# Tuning a nanobody against a DUF2795 protein

The target was a DUF2795 domain-containing protein from an Armatimonadota bacterium, possibly just one domain of it. All structures here were computed, and every binding change is a structure prediction model's judgment rather than a measurement.

Target sequence: MAAYVGTRTTAQLAAYLEDIIFPCSRKELLRCAEDNEAPDAILDAIEDLPERRYSNLADILTSLARLTGVAGHAR

Starting nanobody: QVQLQESGGGLVQAGGSLRLSCAASGSTSGNNDTGWYRQAPGKQRELLASISSDSDTYYADSVKDRFTISRDNAKNTVYLQINSLKPEDTAVYYCNSLIVDEGLNLLDYWGQGTQVTVSS

Folding the sequences together gives this model.
Amino acid sequence: MAAYVGTRTTAQLAAYLEDIIFPCSRKELLRCAEDNEAPDAILDAIEDLPERRYSNLADILTSLARLTGVAGHAR
Amino acid sequence: QVQLQESGGGLVQAGGSLRLSCAASGSTSGNNDTGWYRQAPGKQRELLASISSDSDTYYADSVKDRFTISRDNAKNTVYLQINSLKPEDTAVYYCNSLIVDEGLNLLDYWGQGTQVTVSS
Repeated sequence: MAAYVGTRTTAQLAAYLEDIIFPCSRKELLRCAEDNEAPDAILDAIEDLPERRYSNLADILTSLARLTGVAGHAR
Repeated sequence: QVQLQESGGGLVQAGGSLRLSCAASGSTSGNNDTGWYRQAPGKQRELLASISSDSDTYYADSVKDRFTISRDNAKNTVYLQINSLKPEDTAVYYCNSLIVDEGLNLLDYWGQGTQVTVSS
């Protein structure tokens, strides 16, 4: 979490989810991020996501931004 | 590109209820997640609830038994029903919209806020 507070681009977050197949679960997201060598802060954020099926990358990105506090300029 | 307007705040007695509205205008294409926040004087802004484009909801533990978020897509409006209000719920309530466009850019928009004041 703290290591990525200063990171503001969705492209950096999306790189750790390369090769993900949709729809996917939180467990599949975590595995994918681990396989792409995501930092512990990203893995912790994925673990905090709601347990549901995710339909596309945008769905994951908004969910991560909402819950991790990496969203937006007005934070 | 997107403008958010909160409404429905006001003065209410403890135990009362309000329905807050967050109306969006402008282009809303793309994946959209809407959240409600509040900020009391001297405190940090806190996330209360959110609703994803697929209508999955999140609630902070402090409010999950009293607050309900919902969406009316025909009106481009997200609601926050706030029940069993207490004086400590007094704050400015803000809505926020997160959109990821086709280029994977994360865009966020804030409303101006609506005051909720709960009297004893």

Numbering runs sequentially along each chain, not by an antibody scheme.

The nanobody started out against a target helix carrying Arg66. Its Asp33 formed a salt bridge with that arginine, Asp33, Tyr37 and Asn96 made hydrogen bonds to it, and Leu47 and Ser50 lay against it. From CDR3, Leu98, Val100, Leu104 and Leu106 covered target surface around Leu57, Ala58, Leu61, Thr62 and Ala65. From CDR2, Asp54 and Asp56 reached the target's Ser55 and Arg52, respectively.

A script chose the swaps, always in the nanobody, and applied them to the best sequence so far, the working design.

## 1. S52Y and D108K

With S52Y in CDR2 and D108K in CDR3, the variant came out far behind the start in the prediction. Ser52 had only grazed the target's Arg52 and Asp59, and Asp108 its Gly72 and His73. The variant could not be placed reliably. Tyrosine's bulk or lysine's reversed charge may have been responsible, but such light contacts don't settle it.

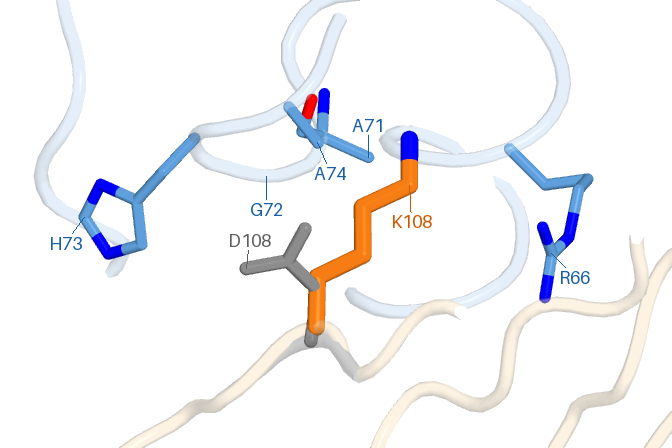
D108K laid onto the earlier pose near target Gly72 and His73, with the old side chain gray, the new one orange and target residues blue. Each close-up shows one of several predicted models, with close polar atoms joined by dashes; the text follows the consensus of the predictions, so the two can differ.

## 2. V100T and L104A

The CDR3 swaps V100T and L104A left the variant behind in the prediction. Val100 had rested on the target's Ala58 and Leu61, while Leu104 lay against Leu57 and made a backbone hydrogen bond to Thr10. No dependable pose emerged. Threonine adds a hydroxyl and alanine removes most of a side chain, so both could have weakened hydrophobic packing.

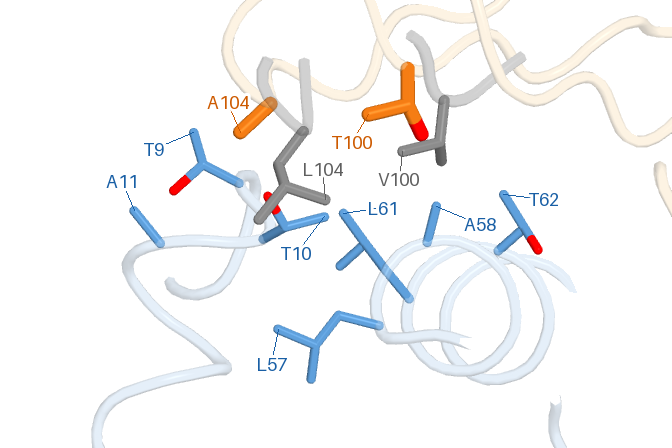
V100T and L104A beside target Thr10, Leu57, Ala58 and Leu61.

## 3. T34Q and D54H

Combining T34Q in CDR1 with D54H in CDR2 gave a roughly level prediction, so the working design stayed. Gln34 brushed the target's Arg66, as threonine had. His54 traded a hydrogen bond to target Ser55 for packing, and removed a negative charge near target Asp59. Elsewhere, Asp33 gained packing on target Arg66 and Leu98 lost target Ala65. These changes may have canceled out.

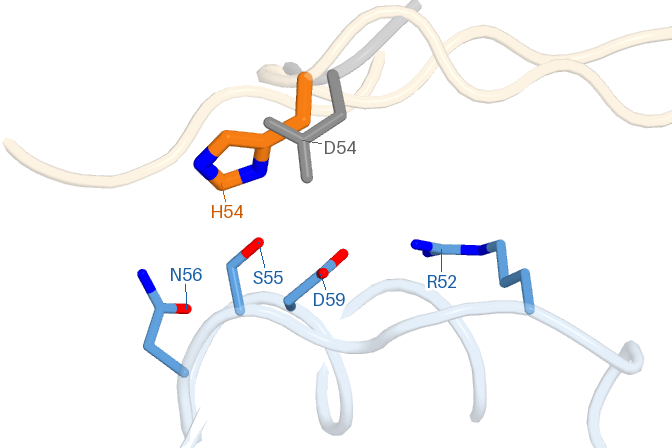
D54H near target Arg52, Ser55 and Asp59.

## 4. D56A and N96A

The prediction put D56A in CDR2 with N96A in CDR3 far behind. Asp56 had formed a salt bridge with the target's Arg52, and Asn96 had bonded to Arg66 through side chain and backbone. Alanine's methyl group offers an arginine neither charge nor hydrogen bonds, which may explain why no convincing pose remained. Either loss could have dominated.

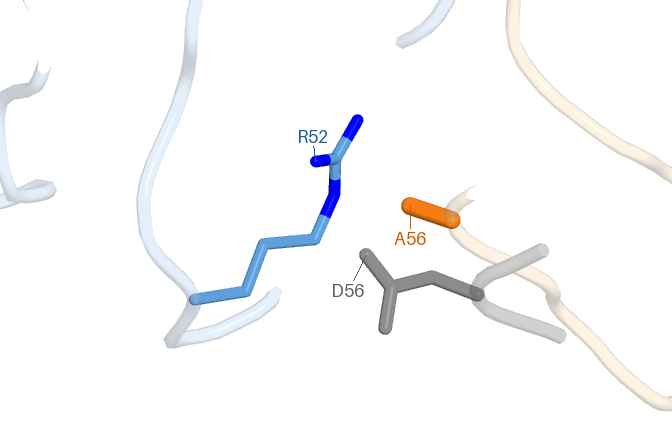
D56A beside target Arg52.

## 5. L98S and L104F

A variant carrying L98S and L104F, both in CDR3, fell far behind in the prediction. Leu98 had spanned the target's Thr62, Ala65, Arg66 and Ala71, an area that small, polar serine is unlikely to cover. Phe104 put a rigid ring where leucine had met target Leu57. With the pose uncertain, lost packing and crowding both remain possible.

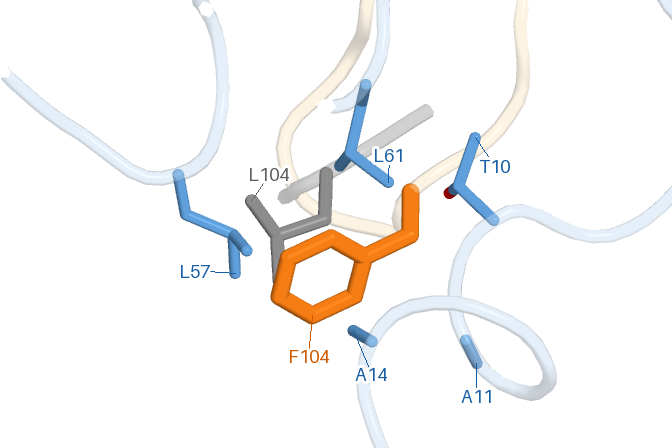
L104F laid onto the earlier pose near target Thr10, Leu57 and Leu61.

## 6. D33V and V100L

Next came D33V in CDR1 and V100L in CDR3, which landed far behind in the prediction. Valine cannot reproduce Asp33's salt bridge to the target's Arg66. Leucine keeps position 100 hydrophobic but reaches farther, and may have fitted poorly against target Ala58 and Leu61. No trustworthy pose was available to check either idea.

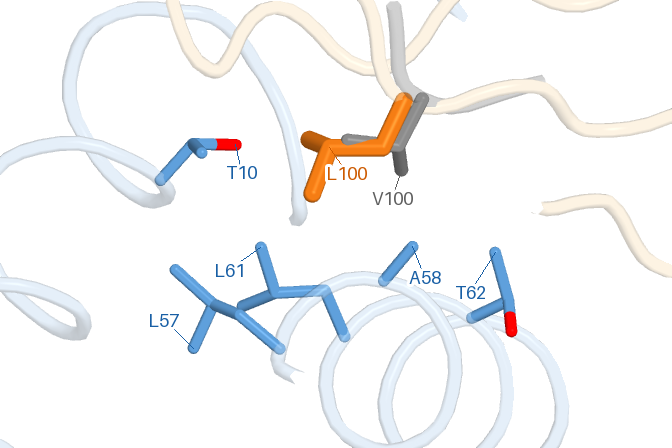
V100L beside target Ala58, Leu61 and Thr62.

## 7. G35P and S97T

Swapping in G35P in CDR1 and S97T in CDR3 put the variant far behind in the prediction. Both original residues had been at the fringe of the target's Arg66, so direct contacts say little about why the pose became unreliable. Proline restricts the backbone and threonine adds a branch, either of which might have disturbed neighbors holding the arginine.

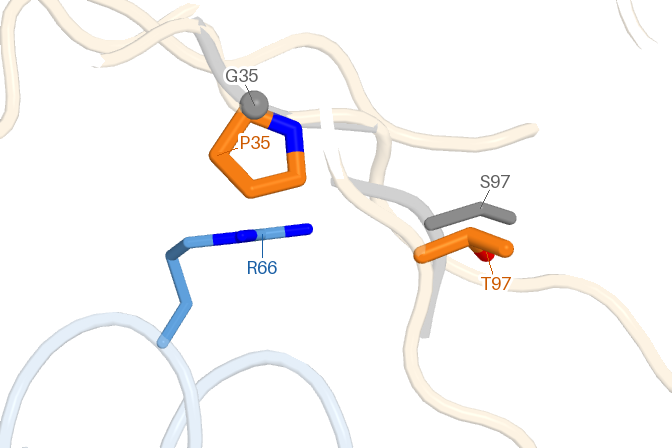
G35P and S97T laid onto the earlier pose around target Arg66.

## 8. D33T and L98I

D33T in CDR1, paired with L98I in CDR3, came out behind in the prediction and had no settled pose. Threonine is polar, but lacks the charge and reach that Asp33 had offered the target's Arg66. Isoleucine branches closer to the backbone than leucine, and may have matched the surface around target Thr62 and Ala65 less well.

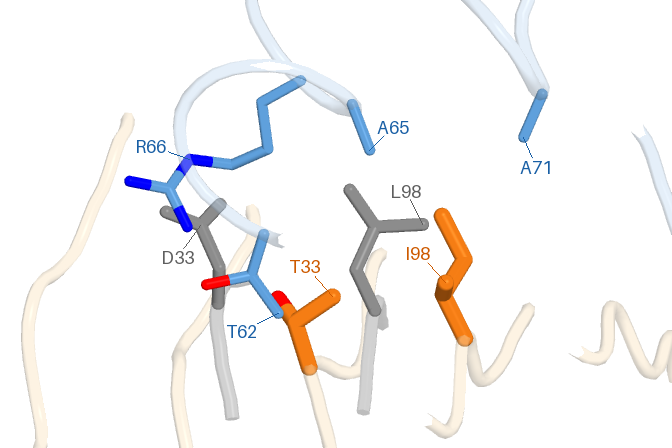
D33T and L98I near target Thr62, Ala65, Arg66 and Ala71.

## 9. N32D and D33N

The CDR1 pair N32D and D33N came out ahead in the prediction and became the working design. Position 32 had no lasting target contact before or after. Asn33 kept the backbone hydrogen bond to the target's Arg66 and replaced the salt bridge with a hydrogen bond, suggesting that a neutral side chain of aspartate's shape could serve. Leu98 lost target Ala71, and Leu104 lost its bond to target Thr10. These contacts don't explain the gain.

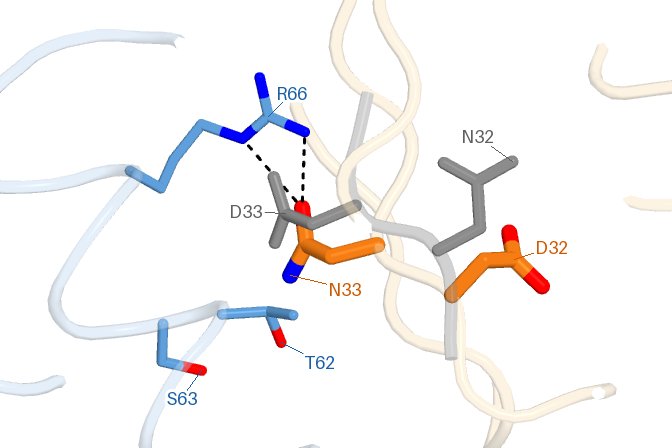
N32D and D33N near target Thr62, Ser63 and Arg66.

## 10. N96Q and N105D

With N96Q and N105D in CDR3, the variant dropped far behind the new working design in the prediction, and its placement was uncertain. Asn96 had hydrogen-bonded to the target's Arg66. Glutamine carries the same amide one carbon farther out, possibly too far for that bond. Asn105 had no regular target partner, though a new charge there could also have mattered.

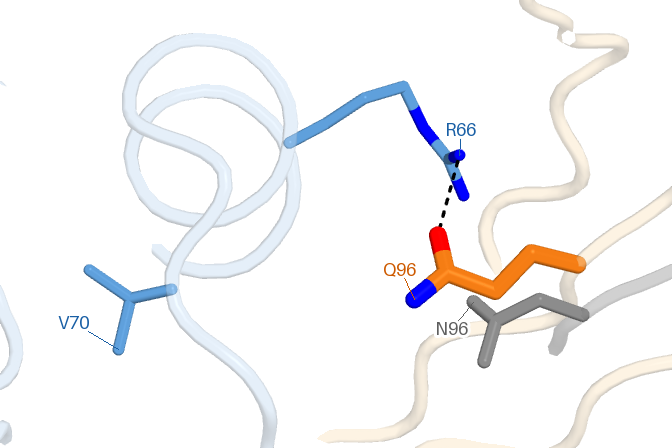
N96Q beside target Arg66 and Val70.

## 11. L98S and L106F

The CDR3 combination L98S and L106F finished far behind in the prediction, without a credible pose. Serine again removed the leucine covering the target's Thr62, Ala65 and Arg66, while phenylalanine added bulk where Leu106 had met Ala65. Two setbacks involving L98S suggest that Leu98 mattered, although each included another swap.

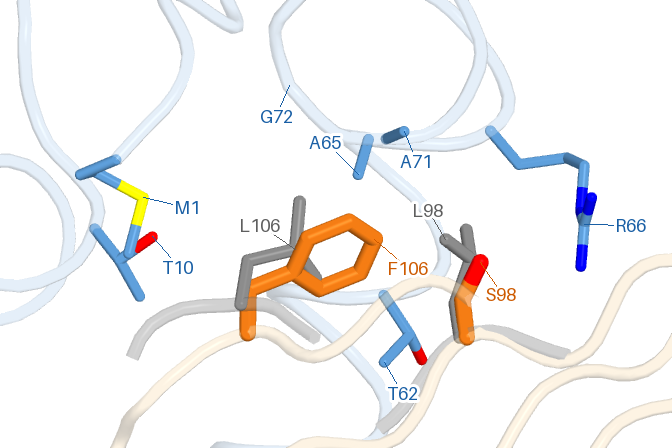
L98S and L106F laid onto the earlier pose near target Thr62, Ala65 and Arg66.

## 12. N33Y and N105V

For N33Y in CDR1 plus N105V in CDR3, the prediction was far behind. Compact Asn33 had hydrogen-bonded to the target's Arg66, and a tyrosine ring may not have fitted the same space. Valine replaced an asparagine with no persistent target contact. The variant's pose was too uncertain to separate the effects.

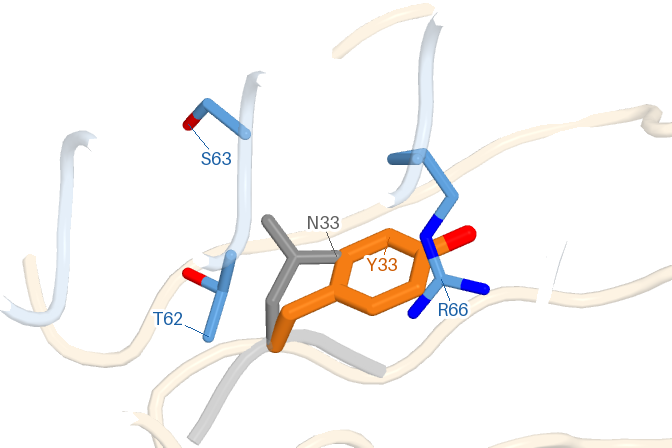
N33Y laid onto the earlier pose beside target Thr62, Ser63 and Arg66.

## 13. T34Y and L104T

T34Y in CDR1 and L104T in CDR3 together came out far behind in the prediction. Thr34 had only skimmed the target's Arg66, and Leu104 now sat loosely near target Thr10, Leu57 and Leu61. Those slight contacts hardly account for the loss of a reliable pose. Tyrosine's bulk or the loss of leucine may have altered the loops.

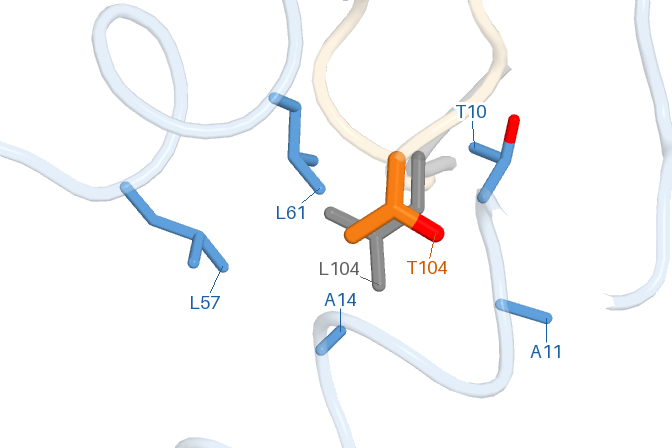
L104T near target Thr10, Ala14, Leu57 and Leu61.

## 14. V100M and D108H

Changing CDR3 with V100M and D108H sent the variant far behind in the prediction, with no clear placement. Val100 had sat against the target's Ala58 and Leu61, where long, flexible methionine may have been a poorer fit. Asp108 had no consistent target contact, but histidine changed both charge and shape there.

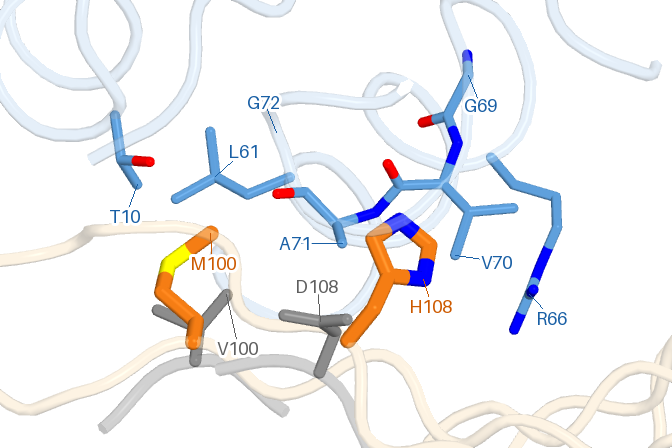
V100M and D108H laid onto the earlier pose near target Leu61, Arg66 and Gly72.

## 15. N105R and L106E

The neighboring CDR3 swaps N105R and L106E ended up far behind in the prediction. Asn105 had lacked a stable target partner, whereas Leu106 had leaned on the target's Ala65. An alanine cannot compensate a glutamate's charge, so that replacement plausibly hurt, though no firm pose emerged and the arginine may have contributed.

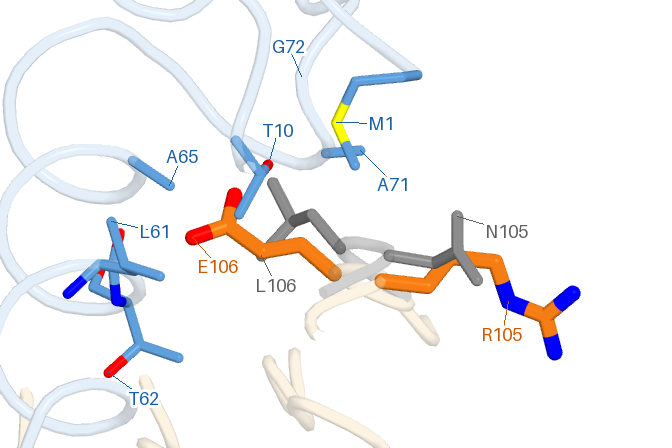
N105R and L106E laid onto the earlier pose near target Leu61, Thr62 and Ala65.

## 16. L104P and L106G

Replacing two CDR3 leucines through L104P and L106G left the variant far behind in the prediction. Glycine removed the side chain that had met the target's Ala65, and proline constrained the backbone near target Thr10. Lost packing or a reshaped loop could explain the unresolved pose.

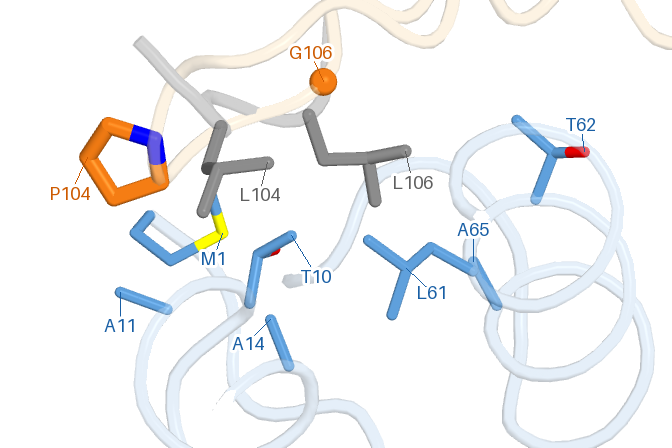
L104P and L106G laid onto the earlier pose near target Thr10, Leu61 and Ala65.

## 17. S55G and T57A

S55G and T57A in CDR2 moved the variant ahead in the prediction, making it the working design, with Asp32 and Asn33 retained. Neither swapped position held a target contact before or after, but framework Tyr37 gained packing on the target's Ala74. The benefit was probably indirect, perhaps from glycine easing the CDR2 turn, though the swaps were not separated.

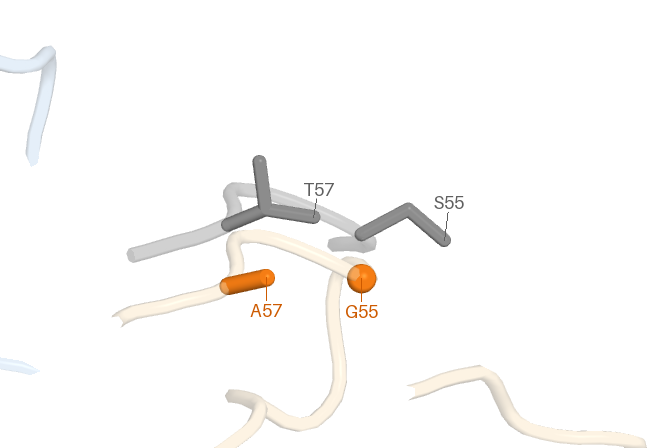
S55G and T57A, with no target residue close enough to be drawn.

## 18. N31I and N33D

The CDR1 swaps N31I and N33D came out ahead in the prediction and were kept. Ile31 gave up asparagine's contact with the target's Ala58, which Asp32 picked up. Asp33 restored the salt bridge to target Arg66, kept the backbone bond, and packed against Thr62 and Arg66. Two neighboring aspartates may have suited this positive site, though neither swap can be credited alone.

Elsewhere, Asp108 gained a hydrogen bond to target His73, and Asp56 came near the like-charged target Asp59. Tyr37, Ser50 and Leu98 lost packing on target Ala74, Arg66 and Ala65, respectively.

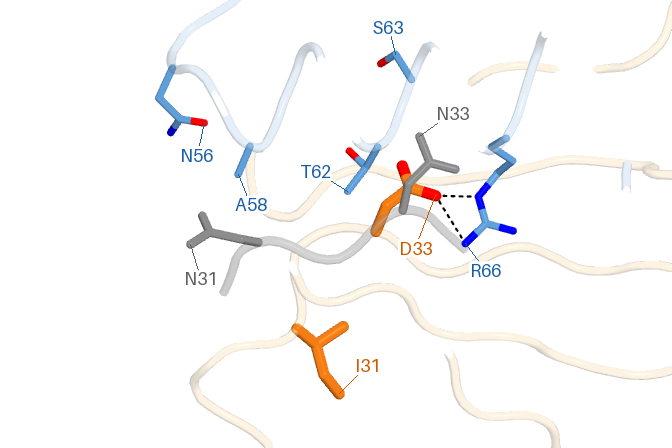
N31I and N33D near target Ala58, Thr62 and Arg66.

## What this target wants from a binder

Variant 18 was the best overall, far ahead of the start in the prediction, with a moderately confident interface. It carried N31I, N32D, S55G and T57A, with position 33 back to aspartate.

Final nanobody: QVQLQESGGGLVQAGGSLRLSCAASGSTSGIDDTGWYRQAPGKQRELLASISSDGDAYYADSVKDRFTISRDNAKNTVYLQINSLKPEDTAVYYCNSLIVDEGLNLLDYWGQGTQVTVSS

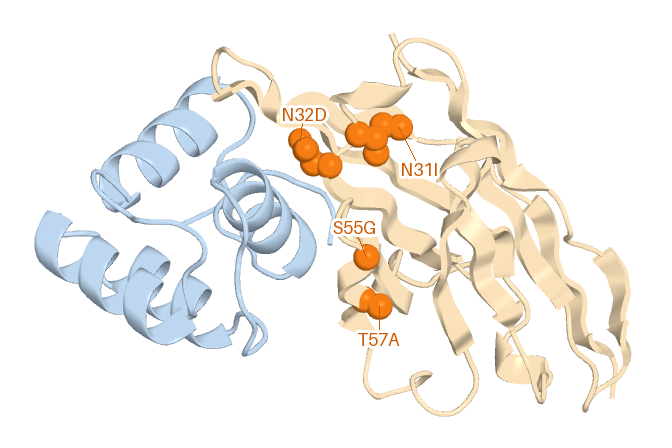
The final complex, with the target pale blue, the nanobody pale orange and side chains that differ from the start as orange spheres.

The predictions favor surrounding the target's Arg66 with compact polar partners at nanobody positions 33 (Asp or Asn) and 96 (Asn), backed by Tyr37 and Leu47. They also favor aliphatic packing on the helix, with Leu98 on target Thr62 and Arg66, and Val100 on target Ala58 and Leu61. Around the edges, the final design placed Asp32 on target Ala58, paired Asp56 with target Arg52, rested Tyr58 on target Leu67 and bonded Asp108 to target His73.

The predictions discourage resizing Leu98 or Val100 or making them polar, replacing Leu104 or Leu106, putting proline at 35, and adding aromatic bulk at 33 or 34. Because swaps always came in pairs, these cautions are inferences. The gains came from CDR1 and from CDR2 positions off the contact surface, with the CDR3 sequence left intact.